How does a small helical protein cover a surface that is part oily and part polar? On this VOC family protein from a Thorarchaeota archaeon, the site is a stretch of strands rich in aromatic and aliphatic side chains, with charged and polar groups among them and in the nearby loops. A binder has to shield the greasy parts from water while offering partners to any polar groups it buries.

The target sequence is: MSRVYYFEMPVEDFERAIEFYETVFGWKITRSERPSGPYYSVNTGDDTKPGINGSFFKKEEGWSSVSNVINVDDIDDCITKLQELGGEIVFPKTTINGVGYLAYFKDTEGNTFGMMQNDPEAKSKDGM

The starting binder, a minibinder of 64 residues, is: ENKMEKLFKNYFEFFRFAIKLFQSGEHKNMTFEEFVKKVREKVGEEDMPPEDFLRSFFDVMKKH

Predicted complex (target, then binder):
Amino acid sequence: MSRVYYFEMPVEDFERAIEFYETVFGWKITRSERPSGPYYSVNTGDDTKPGINGSFFKKEEGWSSVSNVINVDDIDDCITKLQELGGEIVFPKTTINGVGYLAYFKDTEGNTFGMMQNDPEAKSKDGM
Amino acid sequence: ENKMEKLFKNYFEFFRFAIKLFQSGEHKNMTFEEFVKKVREKVGEEDMPPEDFLRSFFDVMKKH
Repeated sequence: MSRVYYFEMPVEDFERAIEFYETVFGWKITRSERPSGPYYSVNTGDDTKPGINGSFFKKEEGWSSVSNVINVDDIDDCITKLQELGGEIVFPKTTINGVGYLAYFKDTEGNTFGMMQNDPEAKSKDGM
Repeated sequence: ENKMEKLFKNYFEFFRFAIKLFQSGEHKNMTFEEFVKKVREKVGEEDMPPEDFLRSFFDVMKKH
């Protein structure tokens, strides 16, 4: 079985969303400055508590729903199966050097999610 | 932060751009030079993925 282990949440107003989730649920949200804009890391609990962490991103047309990243054991097998069942790869399998393999897909319901196979030994000349 | 979190922190805008490009179908009539220019416009020079990666990624994307 493969678990969701990261979420990506669209937000219109970062200050308002931070106040909401920190106040209601005690989340810890950290801003990092990036050339492409700020990135918000979301910690939902410490390592002793079941749950997943995530991020906030700026809501925009075409990416306005929550996205999950699923941790998988065999990304090639998952790619084959999802395509057979009517899913579509929308970000091809990509080697992330020292981390693993990443892909994004559209499921049969119109959701766009990521999946990642962890592999610390992952290495490719044309990887990221 | 772990390697996965650092990956998303550093490259999230590239992932968003690439997915949006693929879903729109714009990639089908795009040259590699055009692709690189658009990626640079979206993520900025400092956040550009490596060129070998971009070339391989573009070639795979064109086949879809």

Every structure and every change in binding described here comes from calculation, and none has been measured. The binder meets the target mainly through helices 1 and 3. Each mutant is made from, and compared with, the best design so far, called the template.

What does F58→Y do in the binder's helix 3? Predicted affinity stays about the same. Neither ring makes a lasting contact with the target, so the added hydroxyl probably has little to act on. The template keeps F58.

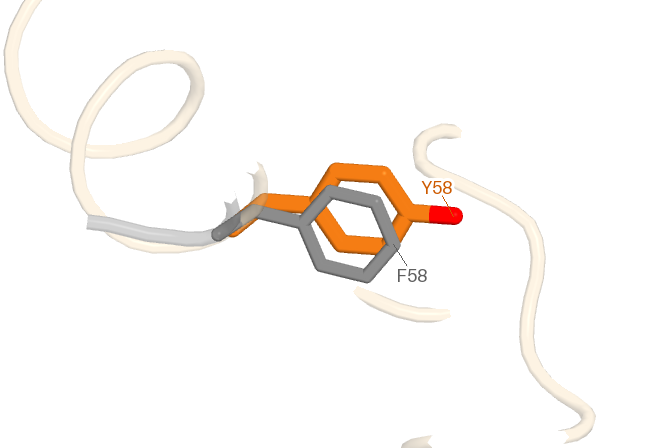
F58→Y, with no target residue near enough to draw; in the close-ups, old side chains are gray, new ones orange and target residues blue. In every panel, a dashed line is a polar contact in that particular model; the text follows the consensus of the predictions, so the two can differ.

How does the same substitution fare in helix 1, as F15→Y? Predicted affinity decreases sharply. F15 nestles among the target's F91, L102, Y104 and M128, whereas the mutant cannot be placed reliably on the target. A hydroxyl in this largely nonpolar patch would plausibly lack room, or give up water without finding a partner. F15 is retained.

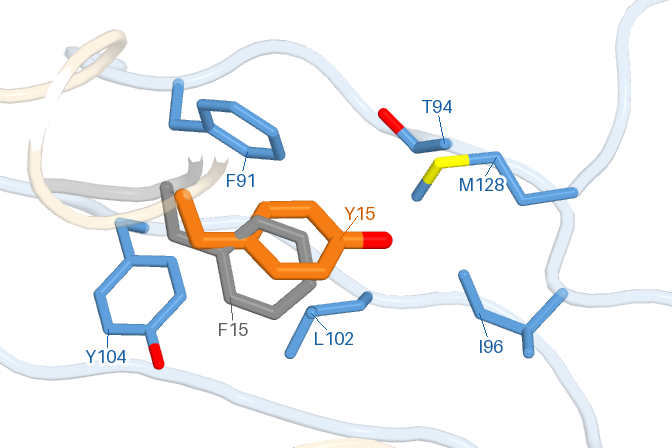
F15→Y with target F91, I96, L102 and Y104.

What follows from F8→Y, Y11→F and E13→L together in helix 1? The predicted affinity decreases, and the binder shifts. F8 lies against target Y6, V69 and M116; Y8 keeps Y6 but trades the other two for Y39 and hydrogen bonds to E8 and Y104. Binder position 11 loses target M128, while L13 still meets target S36. The new hydrogen bonds may not repay the lost nonpolar contact, but no single mutation can be blamed, and none is kept.

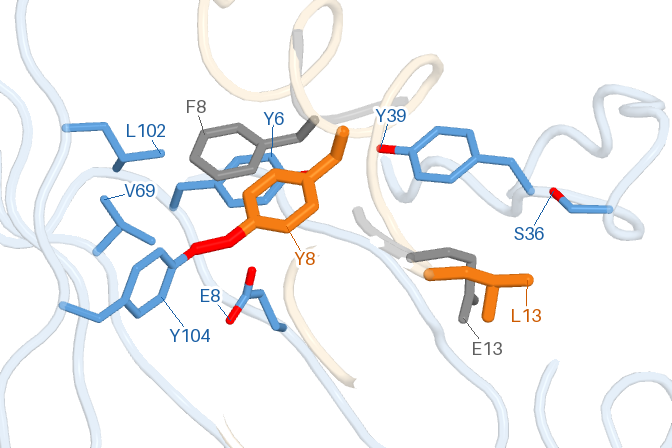
F8→Y and E13→L with target Y6, E8, S36, V69 and Y104.

What is the effect of K9→F, also in helix 1? It decreases predicted affinity. Both residues touch target Y39 and bond through their backbone to R34, but the ring can only rest against target S32, to which lysine makes a hydrogen bond. Binder F15 also loses target Y104. A bulky ring may sit awkwardly at this polar edge, and K9 stays.

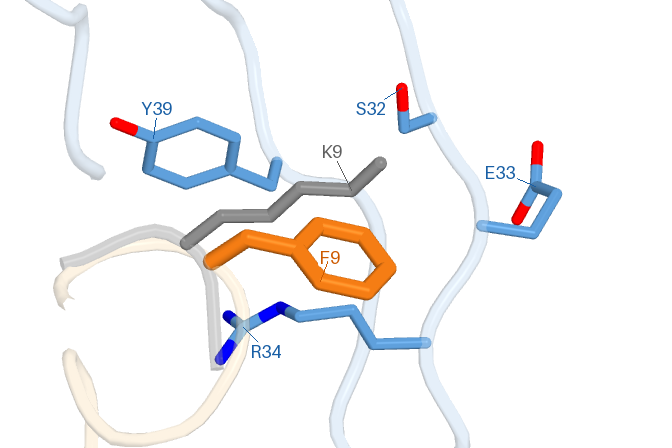
K9→F with target S32, R34 and Y39.

What about D47→Y, in the loop before the binder's helix 3? Predicted affinity increases. D47 touches target P35, whereas Y47 lies against R34, and an aromatic ring is a good partner for arginine's long, flat-tipped side chain. The binder also shifts, bringing its E5 to target Y6, L7 to M116 and E13 to R34 while giving up some other contacts, so the gain may be spread out. This mutant becomes the template.

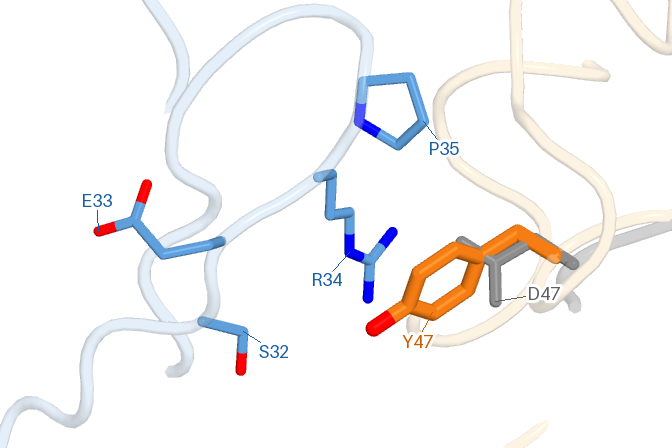
D47→Y with target R34 and P35, the old binder laid onto the new pose.

How does shortening a helix 1 side chain with I19→V turn out? There is a decrease in predicted affinity. Valine touches the same target residues as isoleucine, namely W63, F91 and Y104, and the contacts do not explain the drop. The template keeps I19.

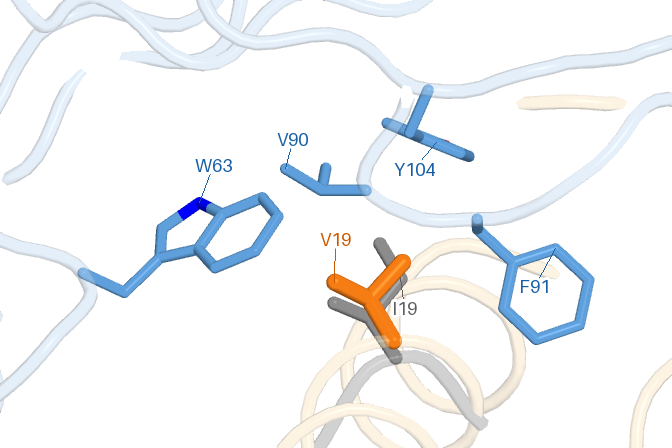
I19→V with target W63, F91 and Y104.

What if I19→V comes with M4→F in helix 1 and S56→N in helix 3? Predicted affinity decreases. F4 keeps methionine's contacts with target Y5 and M116 but loses N118. N56 retains serine's hydrogen bond to the target's T95 backbone and adds bonds to N97 and S124. Since I19→V is unfavorable alone in this template, the loss cannot be pinned on the new ring. The set is dropped.

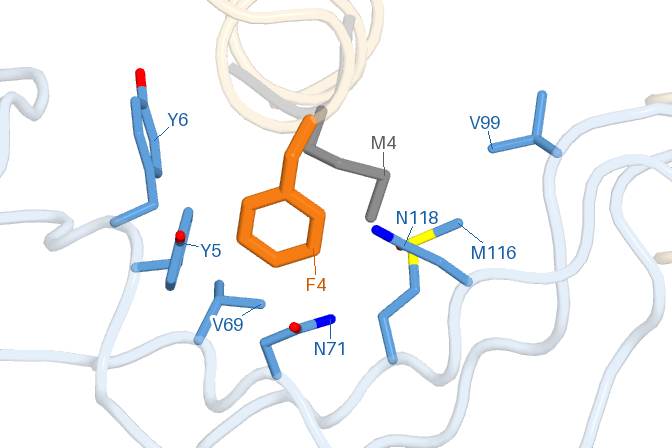
M4→F with target Y5, M116 and N118.

What does S56→N do by itself? It leaves predicted affinity essentially unchanged. The amide again bonds to target T95, N97 and S124, while other contacts come and go along helix 1. Exposed polar groups already bond well to water, which may be why extra hydrogen bonds bring no net gain. The template keeps S56.

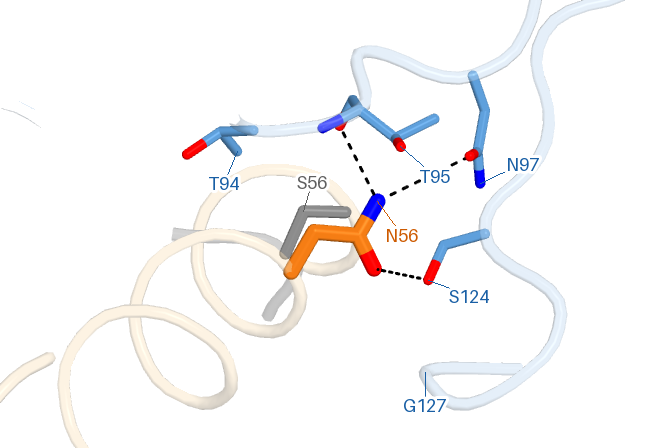
S56→N with target T95, N97 and S124.

And the combination of N10→R, S56→N and F58→Y? Predicted affinity holds roughly level. In helix 1, position 10 only grazes target R34 with either side chain. N56 makes the same bonds as before, and Y58 has no stable partner on the target. Positions 10 and 58 appear too peripheral to matter much, and the template stands.

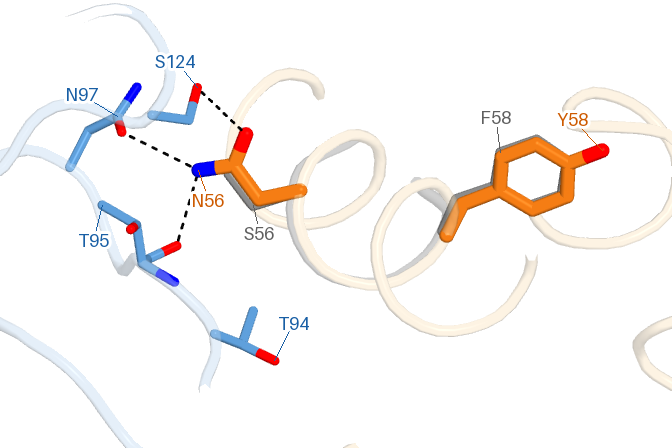
S56→N and F58→Y, shown with target T94, T95, N97 and S124.

What comes of R16→L in helix 1? A decrease in predicted affinity. R16 forms a salt bridge with target E8 and lies along the target's F57 and W63, while leucine retains only W63. Arginine probably suits the spot because it offers both a long stem for the rings and a positive charge for the carboxylate. It stays.

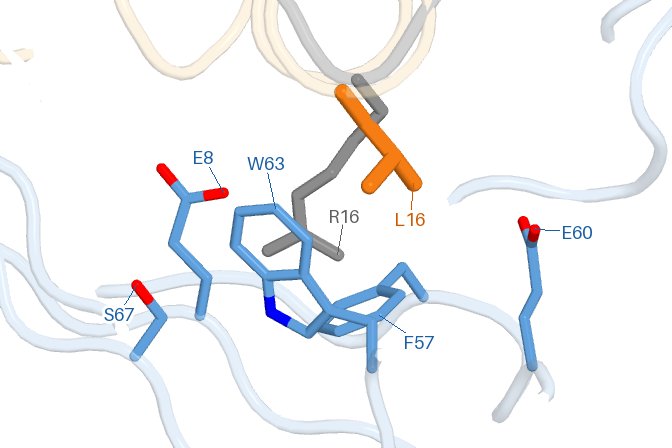
R16→L with target E8, F57 and W63.

How does the binder respond to L7→H, near the start of helix 1? Predicted affinity decreases steeply. L7 sits against target I96 and M116; histidine keeps I96 but exchanges M116 for M128. The binder moves, its K3 losing a hydrogen bond to the target's G98 backbone and its E13 a salt bridge to R34. A flat, polar imidazole is likely a poor match for these greasy neighbors. L7 is kept.

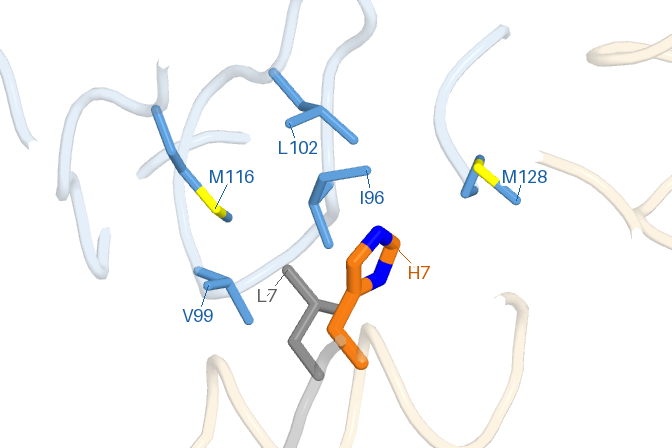
L7→H with target I96, M116 and M128.

What happens with K9→G, F12→G and S56→N at once? Predicted affinity barely changes. G9 keeps the backbone bond to target R34 but loses Y39. In helix 1, F12 covers the target's E8, Y39 and F57, whereas G12 only brushes E8. N56 makes its usual bonds. The ring at 12 thus seems less important than its contacts suggest, although effects could be cancelling. The template is unchanged.

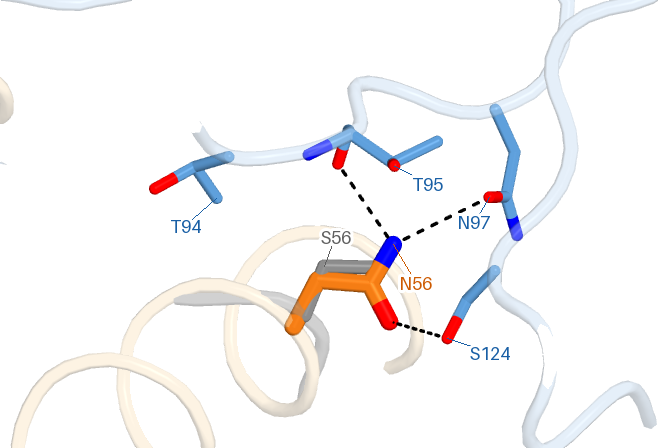
S56→N with target T94, T95, N97 and S124.

Where does K20→Q, in helix 1, lead? Predicted affinity decreases. Lysine forms a salt bridge with target E60, while neutral glutamine merely skims W63. The lost charge pair is the likely cause, and K20 remains.

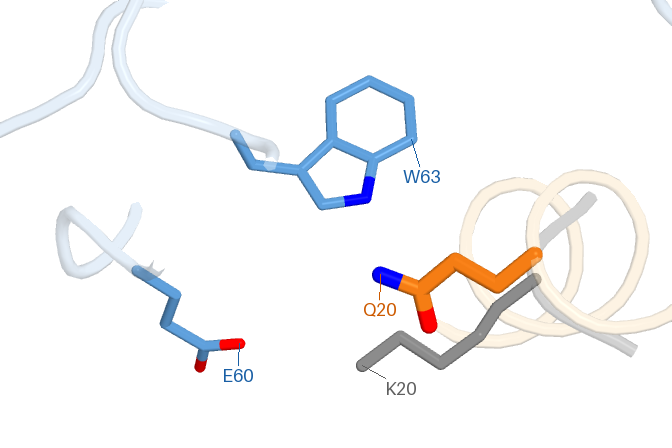
K20→Q with target E60 and W63.

What results from combining L7→F, F15→Y and, in helix 2, V43→Y? The decrease in predicted affinity is large. In the template, L7 contacts target I96 and M116, F15 contacts L102 and Y104, and V43 hardly reaches P35. The mutant has no trustworthy modelled position, so its contacts cannot be read. F15→Y did similar harm alone and could account for this, leaving the other two mutations unjudged. All three are discarded.

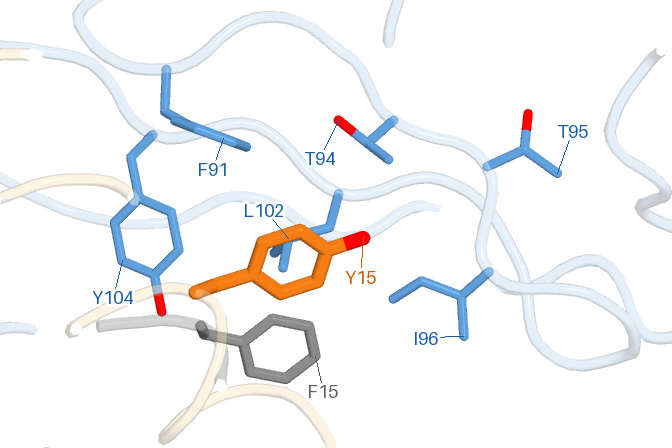
F15→Y with target F91, I96, L102 and Y104.

How do K9→E, F57→S and H64→L behave as a set? Together they decrease predicted affinity. E9 preserves lysine's contacts with target R34 and Y39. In helix 3, the binder's F57 spans target F91, T94 and I96, but serine reaches only F91. At the binder's end, L64 loses histidine's contact with target P92. Reduced cover of these mostly nonpolar residues is a plausible cause, though the mutations cannot be separated. None is adopted.

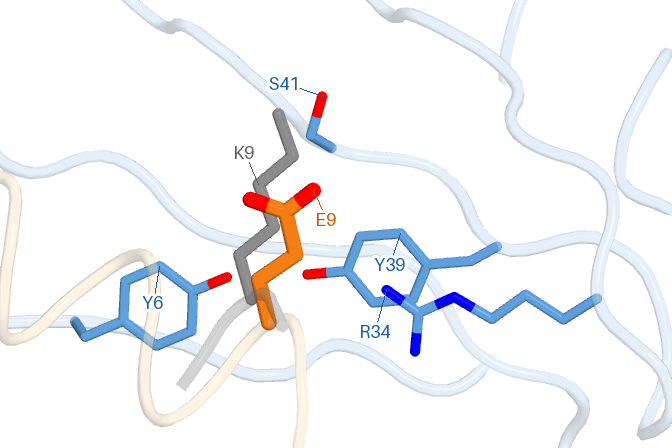
K9→E with target R34 and Y39.

What do F12→G, I19→V and S56→N do together? Predicted affinity increases. G12 gives up the ring's contacts with target Y39 and F57 and scarcely meets E8, V19 keeps target W63, F91 and Y104, and N56 adds its bonds to N97 and S124. Binder R16 gains a backbone hydrogen bond to target W63.

Alone, I19→V is unfavorable and S56→N neutral, and F12→G is never tested singly, so the credit belongs to the combination. Perhaps removing the ring lets helix 1 settle in a way that suits the shorter valine. All three enter the template.

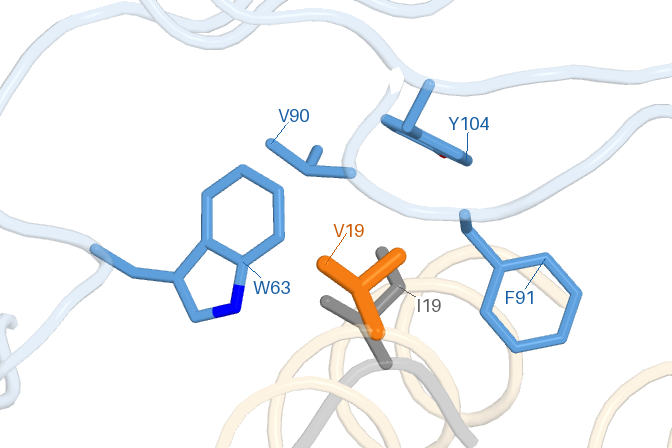
I19→V with target W63, F91 and Y104.

What does F53→M bring to helix 3? An increase in predicted affinity. F53 rests against target I96, which methionine only just reaches, and binder K3 regains the hydrogen bond to the target's G98 backbone that the previous step lost. A flexible side chain may let the binder seat more easily, though the local contacts alone do not explain the gain. M53 is carried forward.

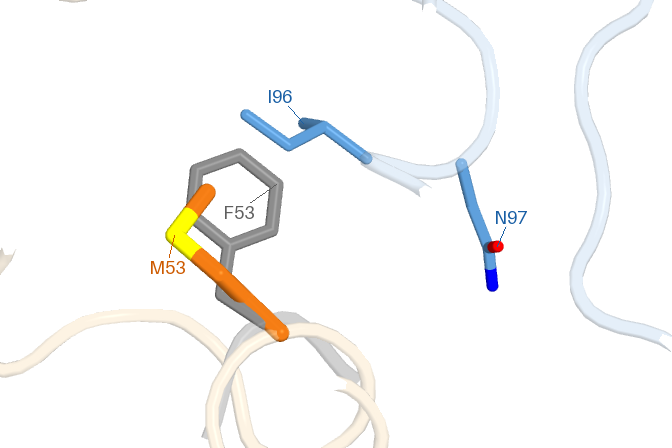
F53→M with target I96 and N97.

And what of F57→T, one turn further along the binder's helix 3? Predicted affinity decreases. Phenylalanine covers target F91 and T94, and threonine holds only F91. Binder L7 also loses target I96, and K3 its bond to G98. As with serine, a small polar side chain probably leaves this surface underfilled. The binder keeps F57.

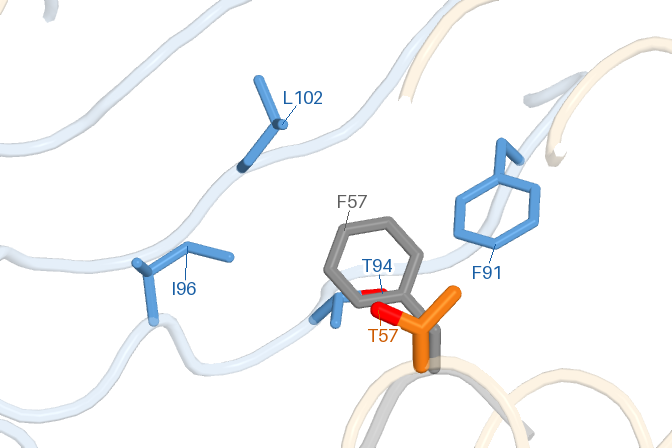
F57→T with target F91, T94 and I96.

The best design overall carries F12→G, I19→V, D47→Y, F53→M and S56→N. Its predicted affinity is far higher than that of the starting binder, and its interface is modelled with confidence.

Its sequence is: ENKMEKLFKNYGEFFRFAVKLFQSGEHKNMTFEEFVKKVREKVGEEYMPPEDMLRNFFDVMKKH

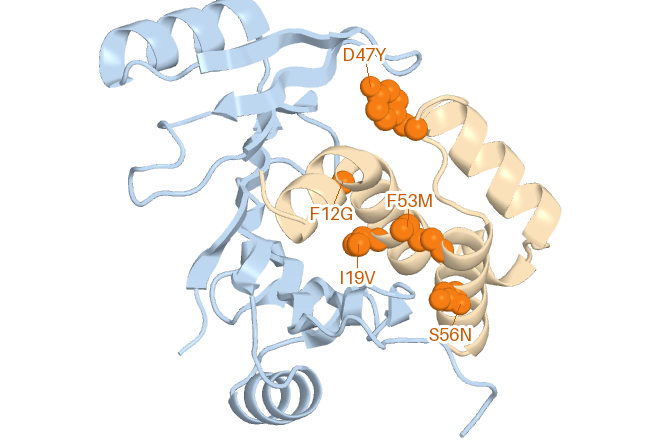
The final complex, with the target pale blue, the binder pale orange and side chains that differ from the start as orange spheres.

What, then, does this target want? The predictions favor a nonpolar core, with binder L7 against target I96 and M116, F15 against I96, L102 and Y104, and F57 across F91 and T94. Binder F8, beside target Y6 and V69, probably belongs to it too, though it is changed only in company. Around that core they favor positive charges at binder positions 16 and 20, facing target E8 and E60, along with tyrosine at 47 beside target R34 and methionine at 53. G12, V19 and N56 are supported only as a group.

The predictions argue against a hydroxyl on the ring at binder position 15, histidine at 7, a small polar residue at 57, phenylalanine at 9 and loss of charge at 16 or 20. Positions 10 and 58 appear tolerant, and extra hydrogen bonds or contacts do not by themselves raise predicted affinity.